The target is a bacterial EVE domain-containing protein.

Target sequence: MAYWLFKSEPGVWSWDDQVAKGDAGEEWDGVRNYQARNFMRDMAVGDRGFFYHSQAEKAVVGIVEVCAEAHPDSTTDDDRWDCVDIKAVKPLAQPVTLGQIKARDDLADMALVKSARLSVQPVTDAEWKIVCKMGGL

Starting binder sequence: DLFFFLFLLFKLKIQFTLNYLEYKKNGKTKEAKITYALKALQAIESLKAQGLLNEKQVETAFIMLEQFDEEAFKDDDDEDFDFNPYYYQ

In silico complex, binder last:
Amino acid sequence: MAYWLFKSEPGVWSWDDQVAKGDAGEEWDGVRNYQARNFMRDMAVGDRGFFYHSQAEKAVVGIVEVCAEAHPDSTTDDDRWDCVDIKAVKPLAQPVTLGQIKARDDLADMALVKSARLSVQPVTDAEWKIVCKMGGL
Amino acid sequence: DLFFFLFLLFKLKIQFTLNYLEYKKNGKTKEAKITYALKALQAIESLKAQGLLNEKQVETAFIMLEQFDEEAFKDDDDEDFDFNPYYYQ
Repeated sequence: MAYWLFKSEPGVWSWDDQVAKGDAGEEWDGVRNYQARNFMRDMAVGDRGFFYHSQAEKAVVGIVEVCAEAHPDSTTDDDRWDCVDIKAVKPLAQPVTLGQIKARDDLADMALVKSARLSVQPVTDAEWKIVCKMGGL
Repeated sequence: DLFFFLFLLFKLKIQFTLNYLEYKKNGKTKEAKITYALKALQAIESLKAQGLLNEKQVETAFIMLEQFDEEAFKDDDDEDFDFNPYYYQ
């Protein structure tokens, strides 16, 4: 099992919007970055991820699960771009803000801290456990 | 051949560095950042248009640009969205 993080603008697609899709999940479409696309191509069904609200909120708010492997992004005819499907699993008991993450030395190498302009990124097993604990899980 | 491709990547990295230095010289404005991104895109697209890079090699060049951008702008963390030079066209 691998762990990931997905950034979303909550005014466009919020955690509540993701929850409303239920077990069917939703295409994680619109990604146009080669590294982010390649990360999605590395995902397997059952992989888990953080759902991160970007912009003003800047916080991890929930846990998602990959429910479809990489396939063509339905929002473009350009065959370079793939996406996965994800579904909501459960919210964190409390949000974990980017500020809280940046304050921890044991998360200093986390991709969320180092790569502000990467919307789909890997999370290590150690980082996953730390952020889940911070979120009351 | 592999040597020629690696030479082209080296030349691209030099160009990305020159574009970044120009961005700094122009005061690190939003306009200068857009110019940096567009010049980097044009450098890769020019090699593609000349037939000097195949599709996989173009992908490698763009990943190198994304990684260069992440390092060059690591302290300018206002953006929570993907780096995508095509966004500015």

All structures and binding outcomes here are predictions from modeled target-binder complexes, not measurements.

Problem: The starting binder is our first incumbent, the design to beat. Do the replacements E59->F and F83->D leave its predicted affinity intact?

Solution: No, predicted affinity drops sharply. In the incumbent, E59 on helix 3 lies against target Y34 and forms a salt bridge with target R37, while F83 on helix 4 rests on target R117. The variant has no reliable bound pose. Losing either the charge pair or the aromatic packing could be responsible.

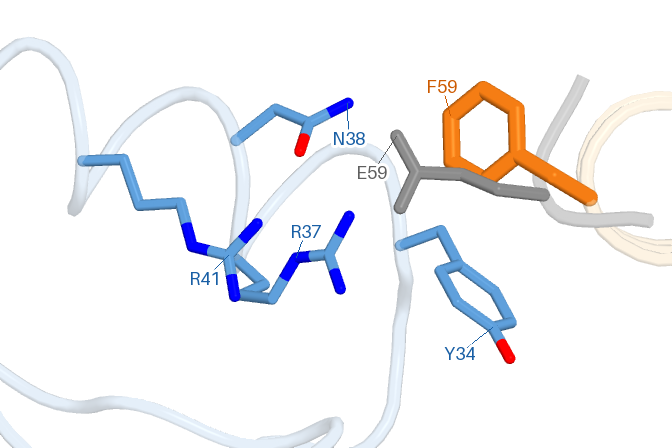
E59->F is shown with the old side chain in gray, the new one in orange, and target Y34, R37, N38 and R41 in blue. Only one of the repeated predictions is pictured each time, with dashes for its possible hydrogen bonds; the discussion ignores those that don't recur across predictions.

Problem: Would K74->A be expected to make the binder hold the target any differently?

Solution: No, predicted binding is essentially the same. Neither side chain at this loop position makes lasting contact with the target. Elsewhere, binder F83 lets go of target R117 while the backbone of binder D80 picks it up, perhaps an even trade. The incumbent stays.

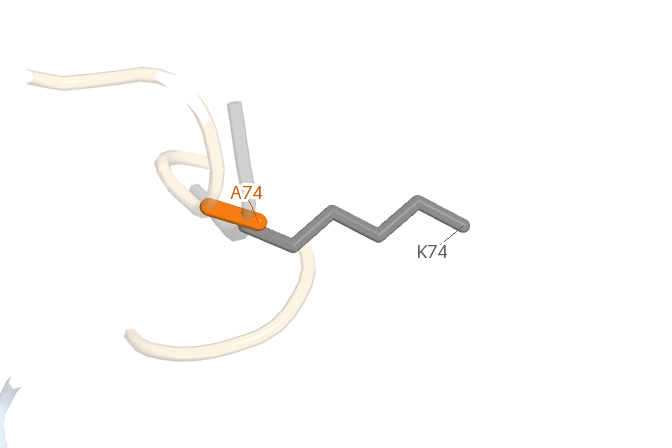
K74->A is shown with no target residue near enough to draw.

Problem: Which better describes the I63->K variant: a stronger predicted binder than the incumbent, or a weaker one?

Solution: A much weaker one, with no dependable placement in the model. I63 on helix 3 nestles against target Y34 and Q35. A flexible, charged lysine is probably a poor substitute for a branched hydrocarbon beside that tyrosine ring.

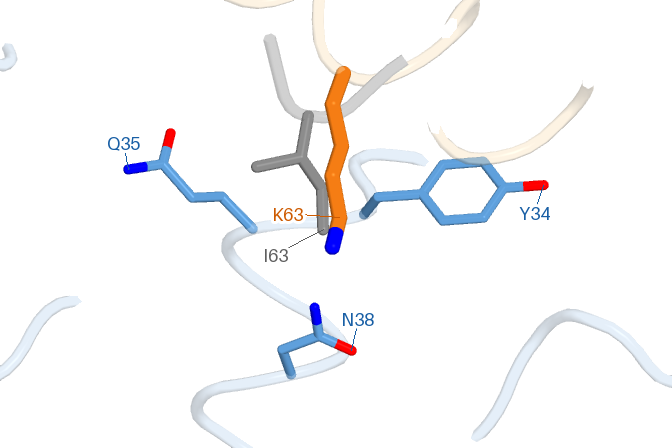
I63->K is shown beside target Y34, Q35 and N38.

Problem: Do E59->M and D80->Q leave computed affinity intact?

Solution: No, computed affinity falls. Methionine keeps the contact with target Y34 but cannot form the salt bridge to R37. In the binder's loop, Q80 touches target K7 and S119 but gives up aspartate's salt bridge to K7. Binder F83 also loses its hold on target N33 and R117. Removing acids that face basic residues plausibly explains the decline.

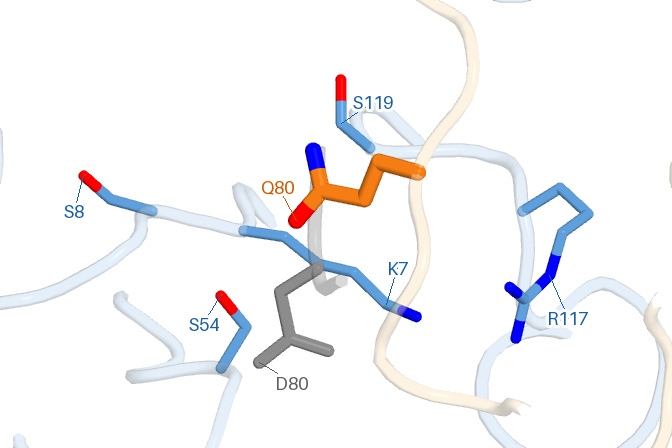
D80->Q is shown near target K7, S54 and S119, with the old binder laid onto the new pose.

Problem: Would E59->K with F83->S change how the binder is predicted to bind?

Solution: Yes, it is predicted to bind far more weakly, and no convincing pose emerges. Lysine puts a positive charge where glutamate pairs with target R37, and serine removes the ring that leans on target R117. Charge repulsion is a reasonable suspect, though this variant cannot separate the two effects.

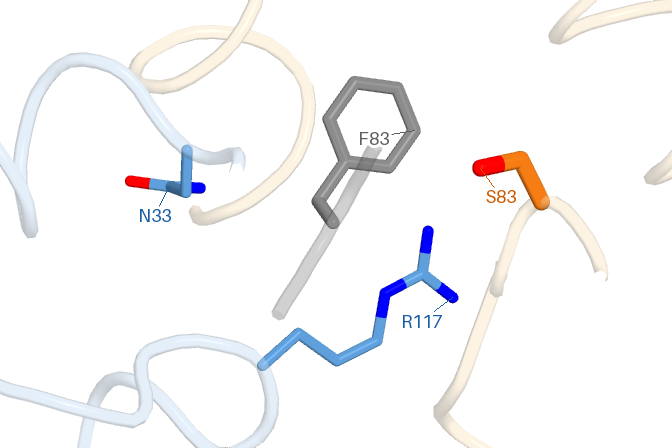
F83->S is shown with target N33 and R117, the variant laid onto the earlier design's pose.

Problem: Is the variant with E59->R and D82->N modeled as a stronger binder than the incumbent, or a weaker one?

Solution: A far weaker one in the model. Binder R59 still lies against target Y34, but now sits close to the like charge of R37. In the loop, N82 touches target R32 and loses aspartate's hydrogen bonds to target S119. Both changes may hurt.

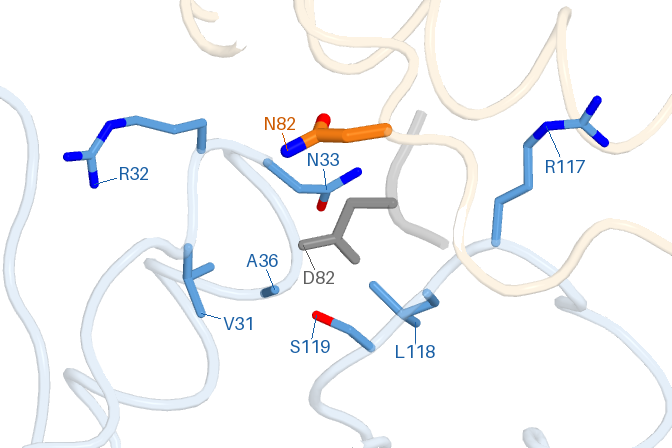
D82->N is shown among target residues including R32, N33, R117 and S119.

Problem: Does predicted affinity survive E59->W and I63->W?

Solution: No, it falls steeply, and the model cannot place the binder with confidence. Both original side chains sit against target Y34, a helical turn apart. Two tryptophans may crowd that spot, and neither offers target R37 a negative charge.

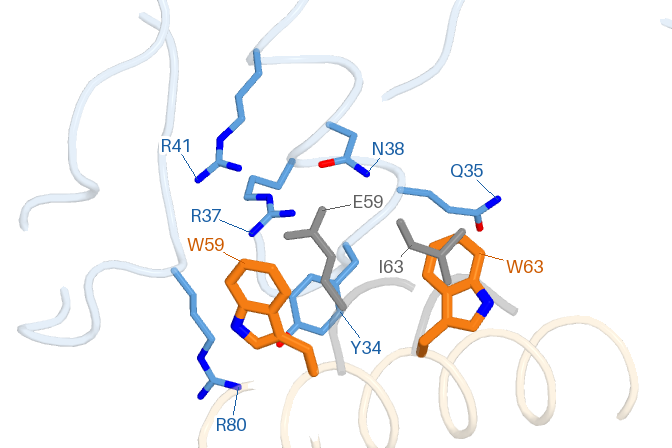
E59->W and I63->W are shown around target Y34, Q35, R37 and N38.

Problem: Would E66->W leave computed binding any different from the incumbent's?

Solution: Yes, computed binding is weaker. E66 on helix 3 fits against target N33, Y34 and Q35, hydrogen bonding to the backbone of Y34 and Q35 and to the Q35 side chain. Tryptophan retains only the packing against N33. A carboxylate readily accepts hydrogen bonds from backbone NH groups and an indole does not, which likely accounts for the loss.

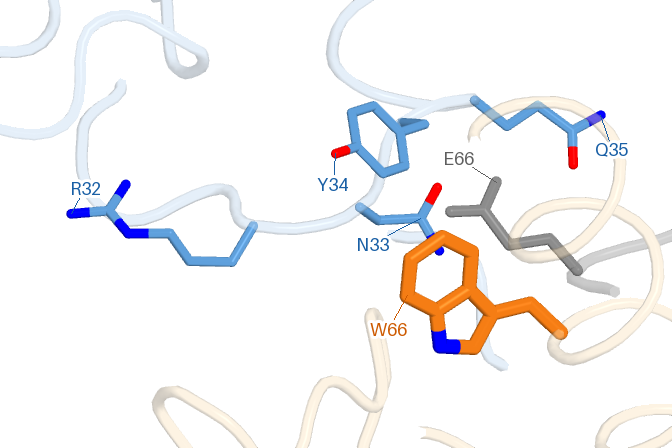
E66->W is shown with target R32, N33, Y34 and Q35.

Problem: Which is the prediction for E79->Y with N84->K: a stronger binder or a weaker one?

Solution: A weaker one is predicted. Loop residue E79 only grazes target A116 and R117, whereas tyrosine settles against R117. On helix 4, K84 gives up asparagine's contact with target R32, and neighboring F83 loses its backbone hydrogen bonds to target N33 and R117. The new contacts apparently fail to make up for the old.

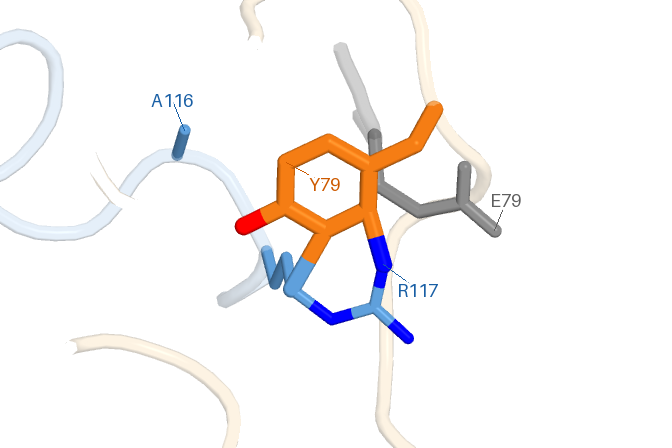
E79->Y is shown next to target A116 and R117.

Problem: Does E66->F leave modeled affinity intact?

Solution: No, modeled affinity plunges, leaving no trustworthy pose. Phenylalanine's side chain cannot reproduce glutamate's hydrogen bonds to target Y34 and Q35. As with tryptophan, aromatic bulk seems a poor exchange for a polar anchor.

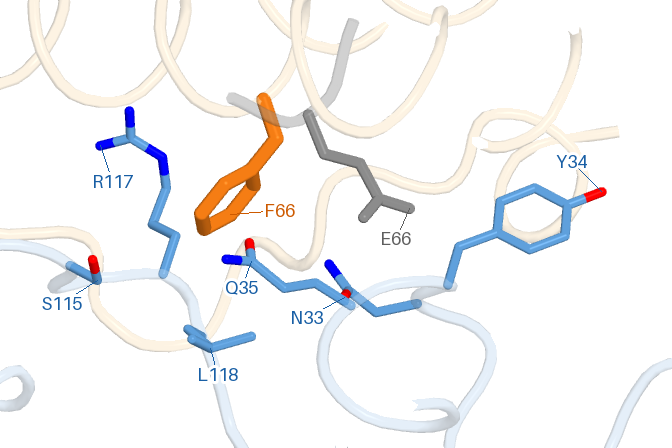
E66->F is shown with nearby target residues including N33, Y34 and Q35.

Problem: Would the binder replacements K33->L and F62->N make any difference to predicted binding?

Solution: Yes, predicted binding is much weaker, and the pose becomes uncertain. Leucine removes a positive charge on helix 2 near target R117, which looks helpful on paper. Asparagine, however, takes away the helix 3 ring that presses on target Y34. That loss is the likelier cause, although neither replacement is tested alone.

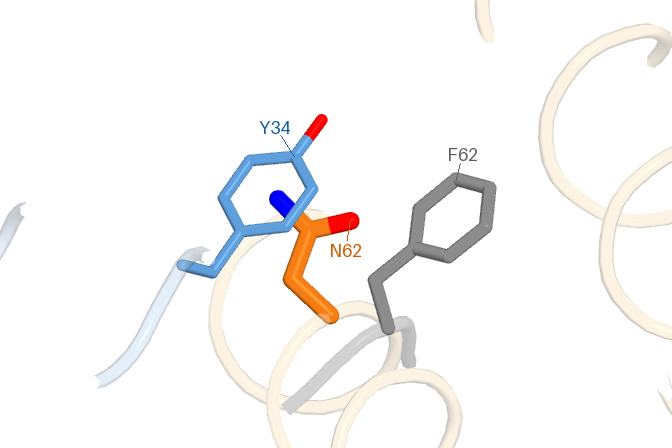
F62->N is shown with target Y34, the variant laid onto the earlier design's pose.

Problem: Which better describes the A40->S variant: a stronger computed binder than the incumbent, or a weaker one?

Solution: A stronger one by computation, so it becomes the incumbent and S40 carries forward. Neither alanine nor serine at this helix 2 position steadily touches the target, so direct contacts do not explain the gain. Elsewhere, target R117 trades its salt bridge with binder D69 for one with D76 and bonds to the backbone of binder F73. Binder E70 gains contact with target A116.

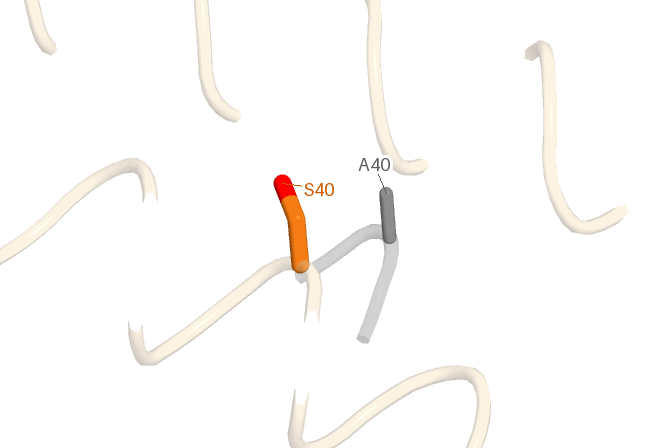
A40->S is shown with no target residue close enough to include.

Problem: Do E70->Y and D80->N leave the new incumbent's predicted affinity intact?

Solution: No, predicted affinity drops. In this incumbent, E70 on helix 3 hydrogen bonds to the backbone of target A116 and R117; tyrosine bonds to target N33 and Q35 instead. N80 removes a negative charge near target E9 but loses aspartate's hydrogen bonds to target S54 and Q55. The bonds surrendered may be worth more than those gained.

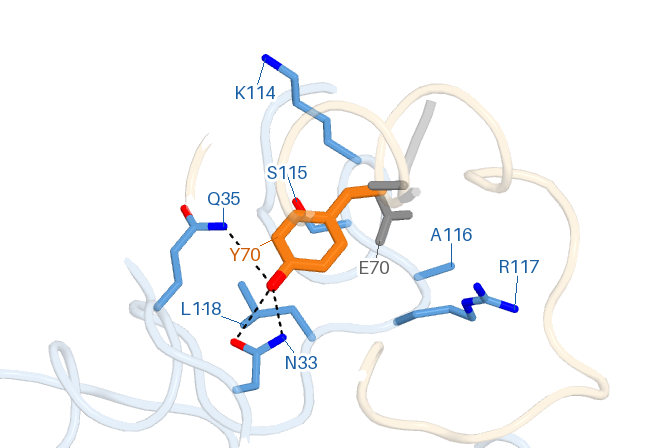
E70->Y is shown with target N33, Q35 and the stretch from K114 to L118.

Problem: Would E59->Q with I63->V be expected to bind any differently from the incumbent?

Solution: Yes, it is expected to bind more weakly. Glutamine stays against target Y34 but meets R37 with a neutral hydrogen bond in place of a salt bridge. Valine, one carbon smaller than isoleucine, reaches target Q35 but no longer Y34. Even these conservative replacements appear to sacrifice useful charge, reach or both.

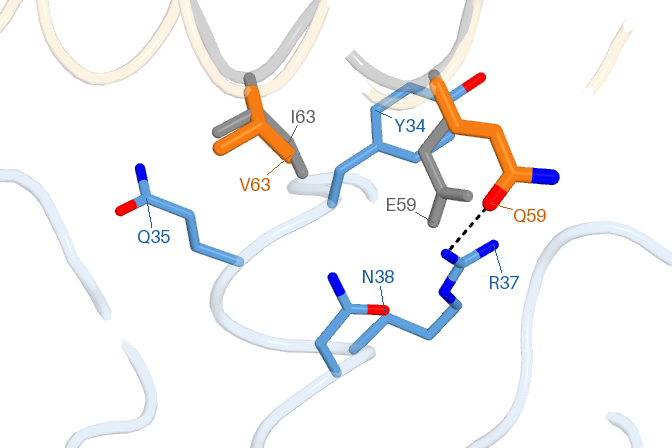
E59->Q and I63->V are shown facing target Y34, Q35, R37 and N38.

Problem: Do E66->H and E70->D make a stronger predicted binder, or a weaker one?

Solution: A far weaker one is predicted. Histidine bonds to target N33 but loses glutamate's hydrogen bonds to Y34 and Q35. D70 keeps its charge and touches target S115, yet no longer bonds to the backbone of A116 and R117, perhaps because it is shorter. Either loss could contribute.

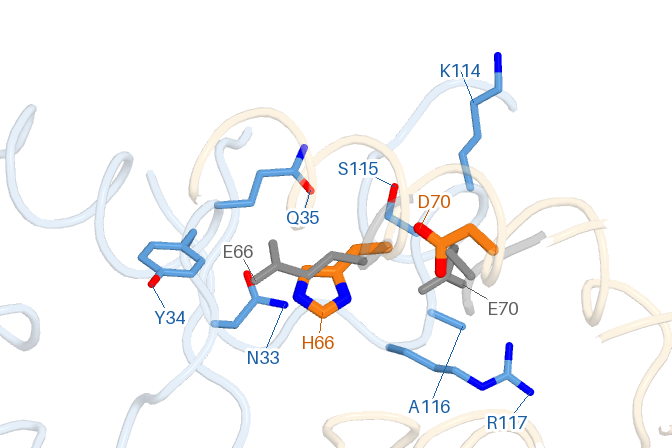
E70->D and E66->H are shown with target N33 to Q35 and K114 to R117.

Problem: Is computed affinity preserved with E66->H and Y86->E?

Solution: No, computed affinity drops heavily. H66 merely rests against target N33, again without the bonds to Y34 and Q35. On helix 4, Y86 packs and hydrogen bonds with target R80, while E86 finds no stable partner despite its complementary charge. Histidine's presence in both this variant and the previous one casts suspicion on position 66, without isolating it.

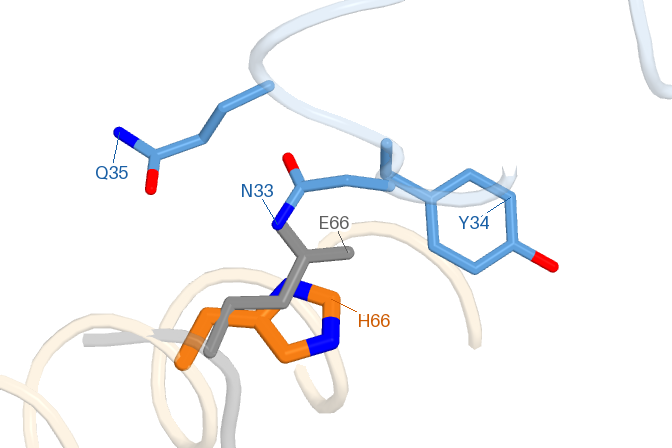
E66->H is shown beside target N33, Y34 and Q35.

Problem: Would F83->L with P85->K leave predicted binding any different from the incumbent's?

Solution: Yes, predicted binding is far stronger, and this variant becomes the incumbent. Both positions lie in the previous incumbent's helix 4, where F83 leans on target R117 and P85 has no lasting target contact. Neither new side chain steadily touches the target. Over on helix 3, however, E66 gains a hydrogen bond to target N33, and both E66 and Q67 gain packing against target Q35. Changing the tail may let that helix seat better, but neither replacement can be credited alone.

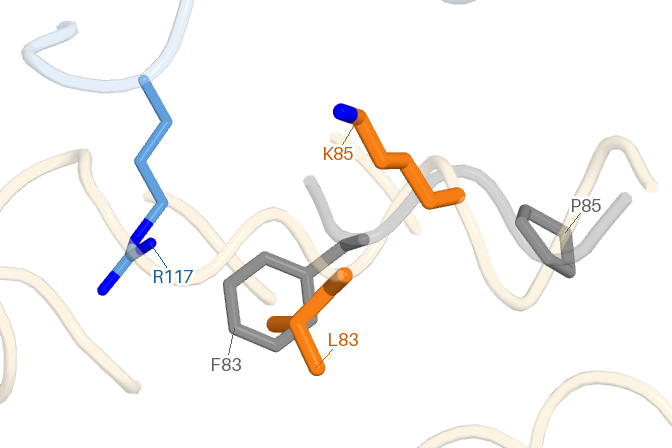
F83->L and P85->K are shown with target R117.

The best design overall carries A40->S, F83->L and P85->K, and is predicted to bind far better than the starting binder.

Final sequence: DLFFFLFLLFKLKIQFTLNYLEYKKNGKTKEAKITYALKSLQAIESLKAQGLLNEKQVETAFIMLEQFDEEAFKDDDDEDFDLNKYYYQ

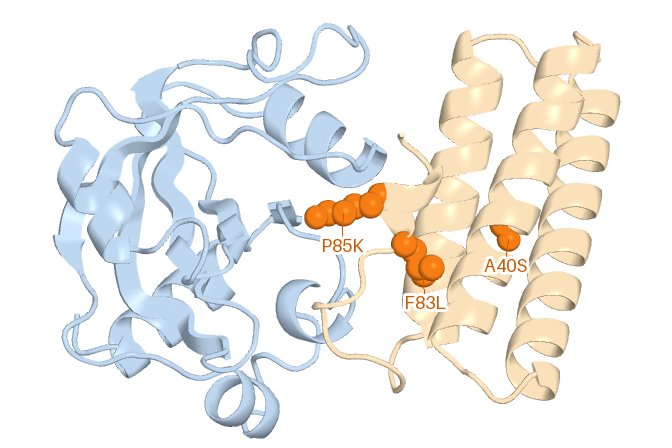
The whole final complex is shown with the target in pale blue, the binder in pale orange, and side chains that differ from the start as orange spheres.

So what does this target want? The predictions favor a binder helix laid against target N33, Y34, Q35 and R37. On that helix, they favor glutamate at 59 to pair with target R37, an aromatic ring at 62 and isoleucine at 63 to cover target Y34, and glutamate at 66 to accept hydrogen bonds from the target backbone. Polar Q67 and E70 add hydrogen bonds to target Q35 in the final complex.

The binder's tail has more changeable contacts. In the final model, its D80 bonds to target Q55, its F81 backbone bonds to target R117, and its Y88 lies against target R32, Y34 and W81. The favored replacements, serine at 40 and leucine at 83 together with lysine at 85, make no steady target contact and seem to act indirectly.

The predictions argue most directly against lysine at binder position 63 and aromatic rings at 66. Combined replacements also caution against removing or reversing the charge at 59, losing the ring at 62, resizing 63, or replacing E70 and D80. They favor keeping the binding face of helix 3 intact and seeking gains in the positions around it.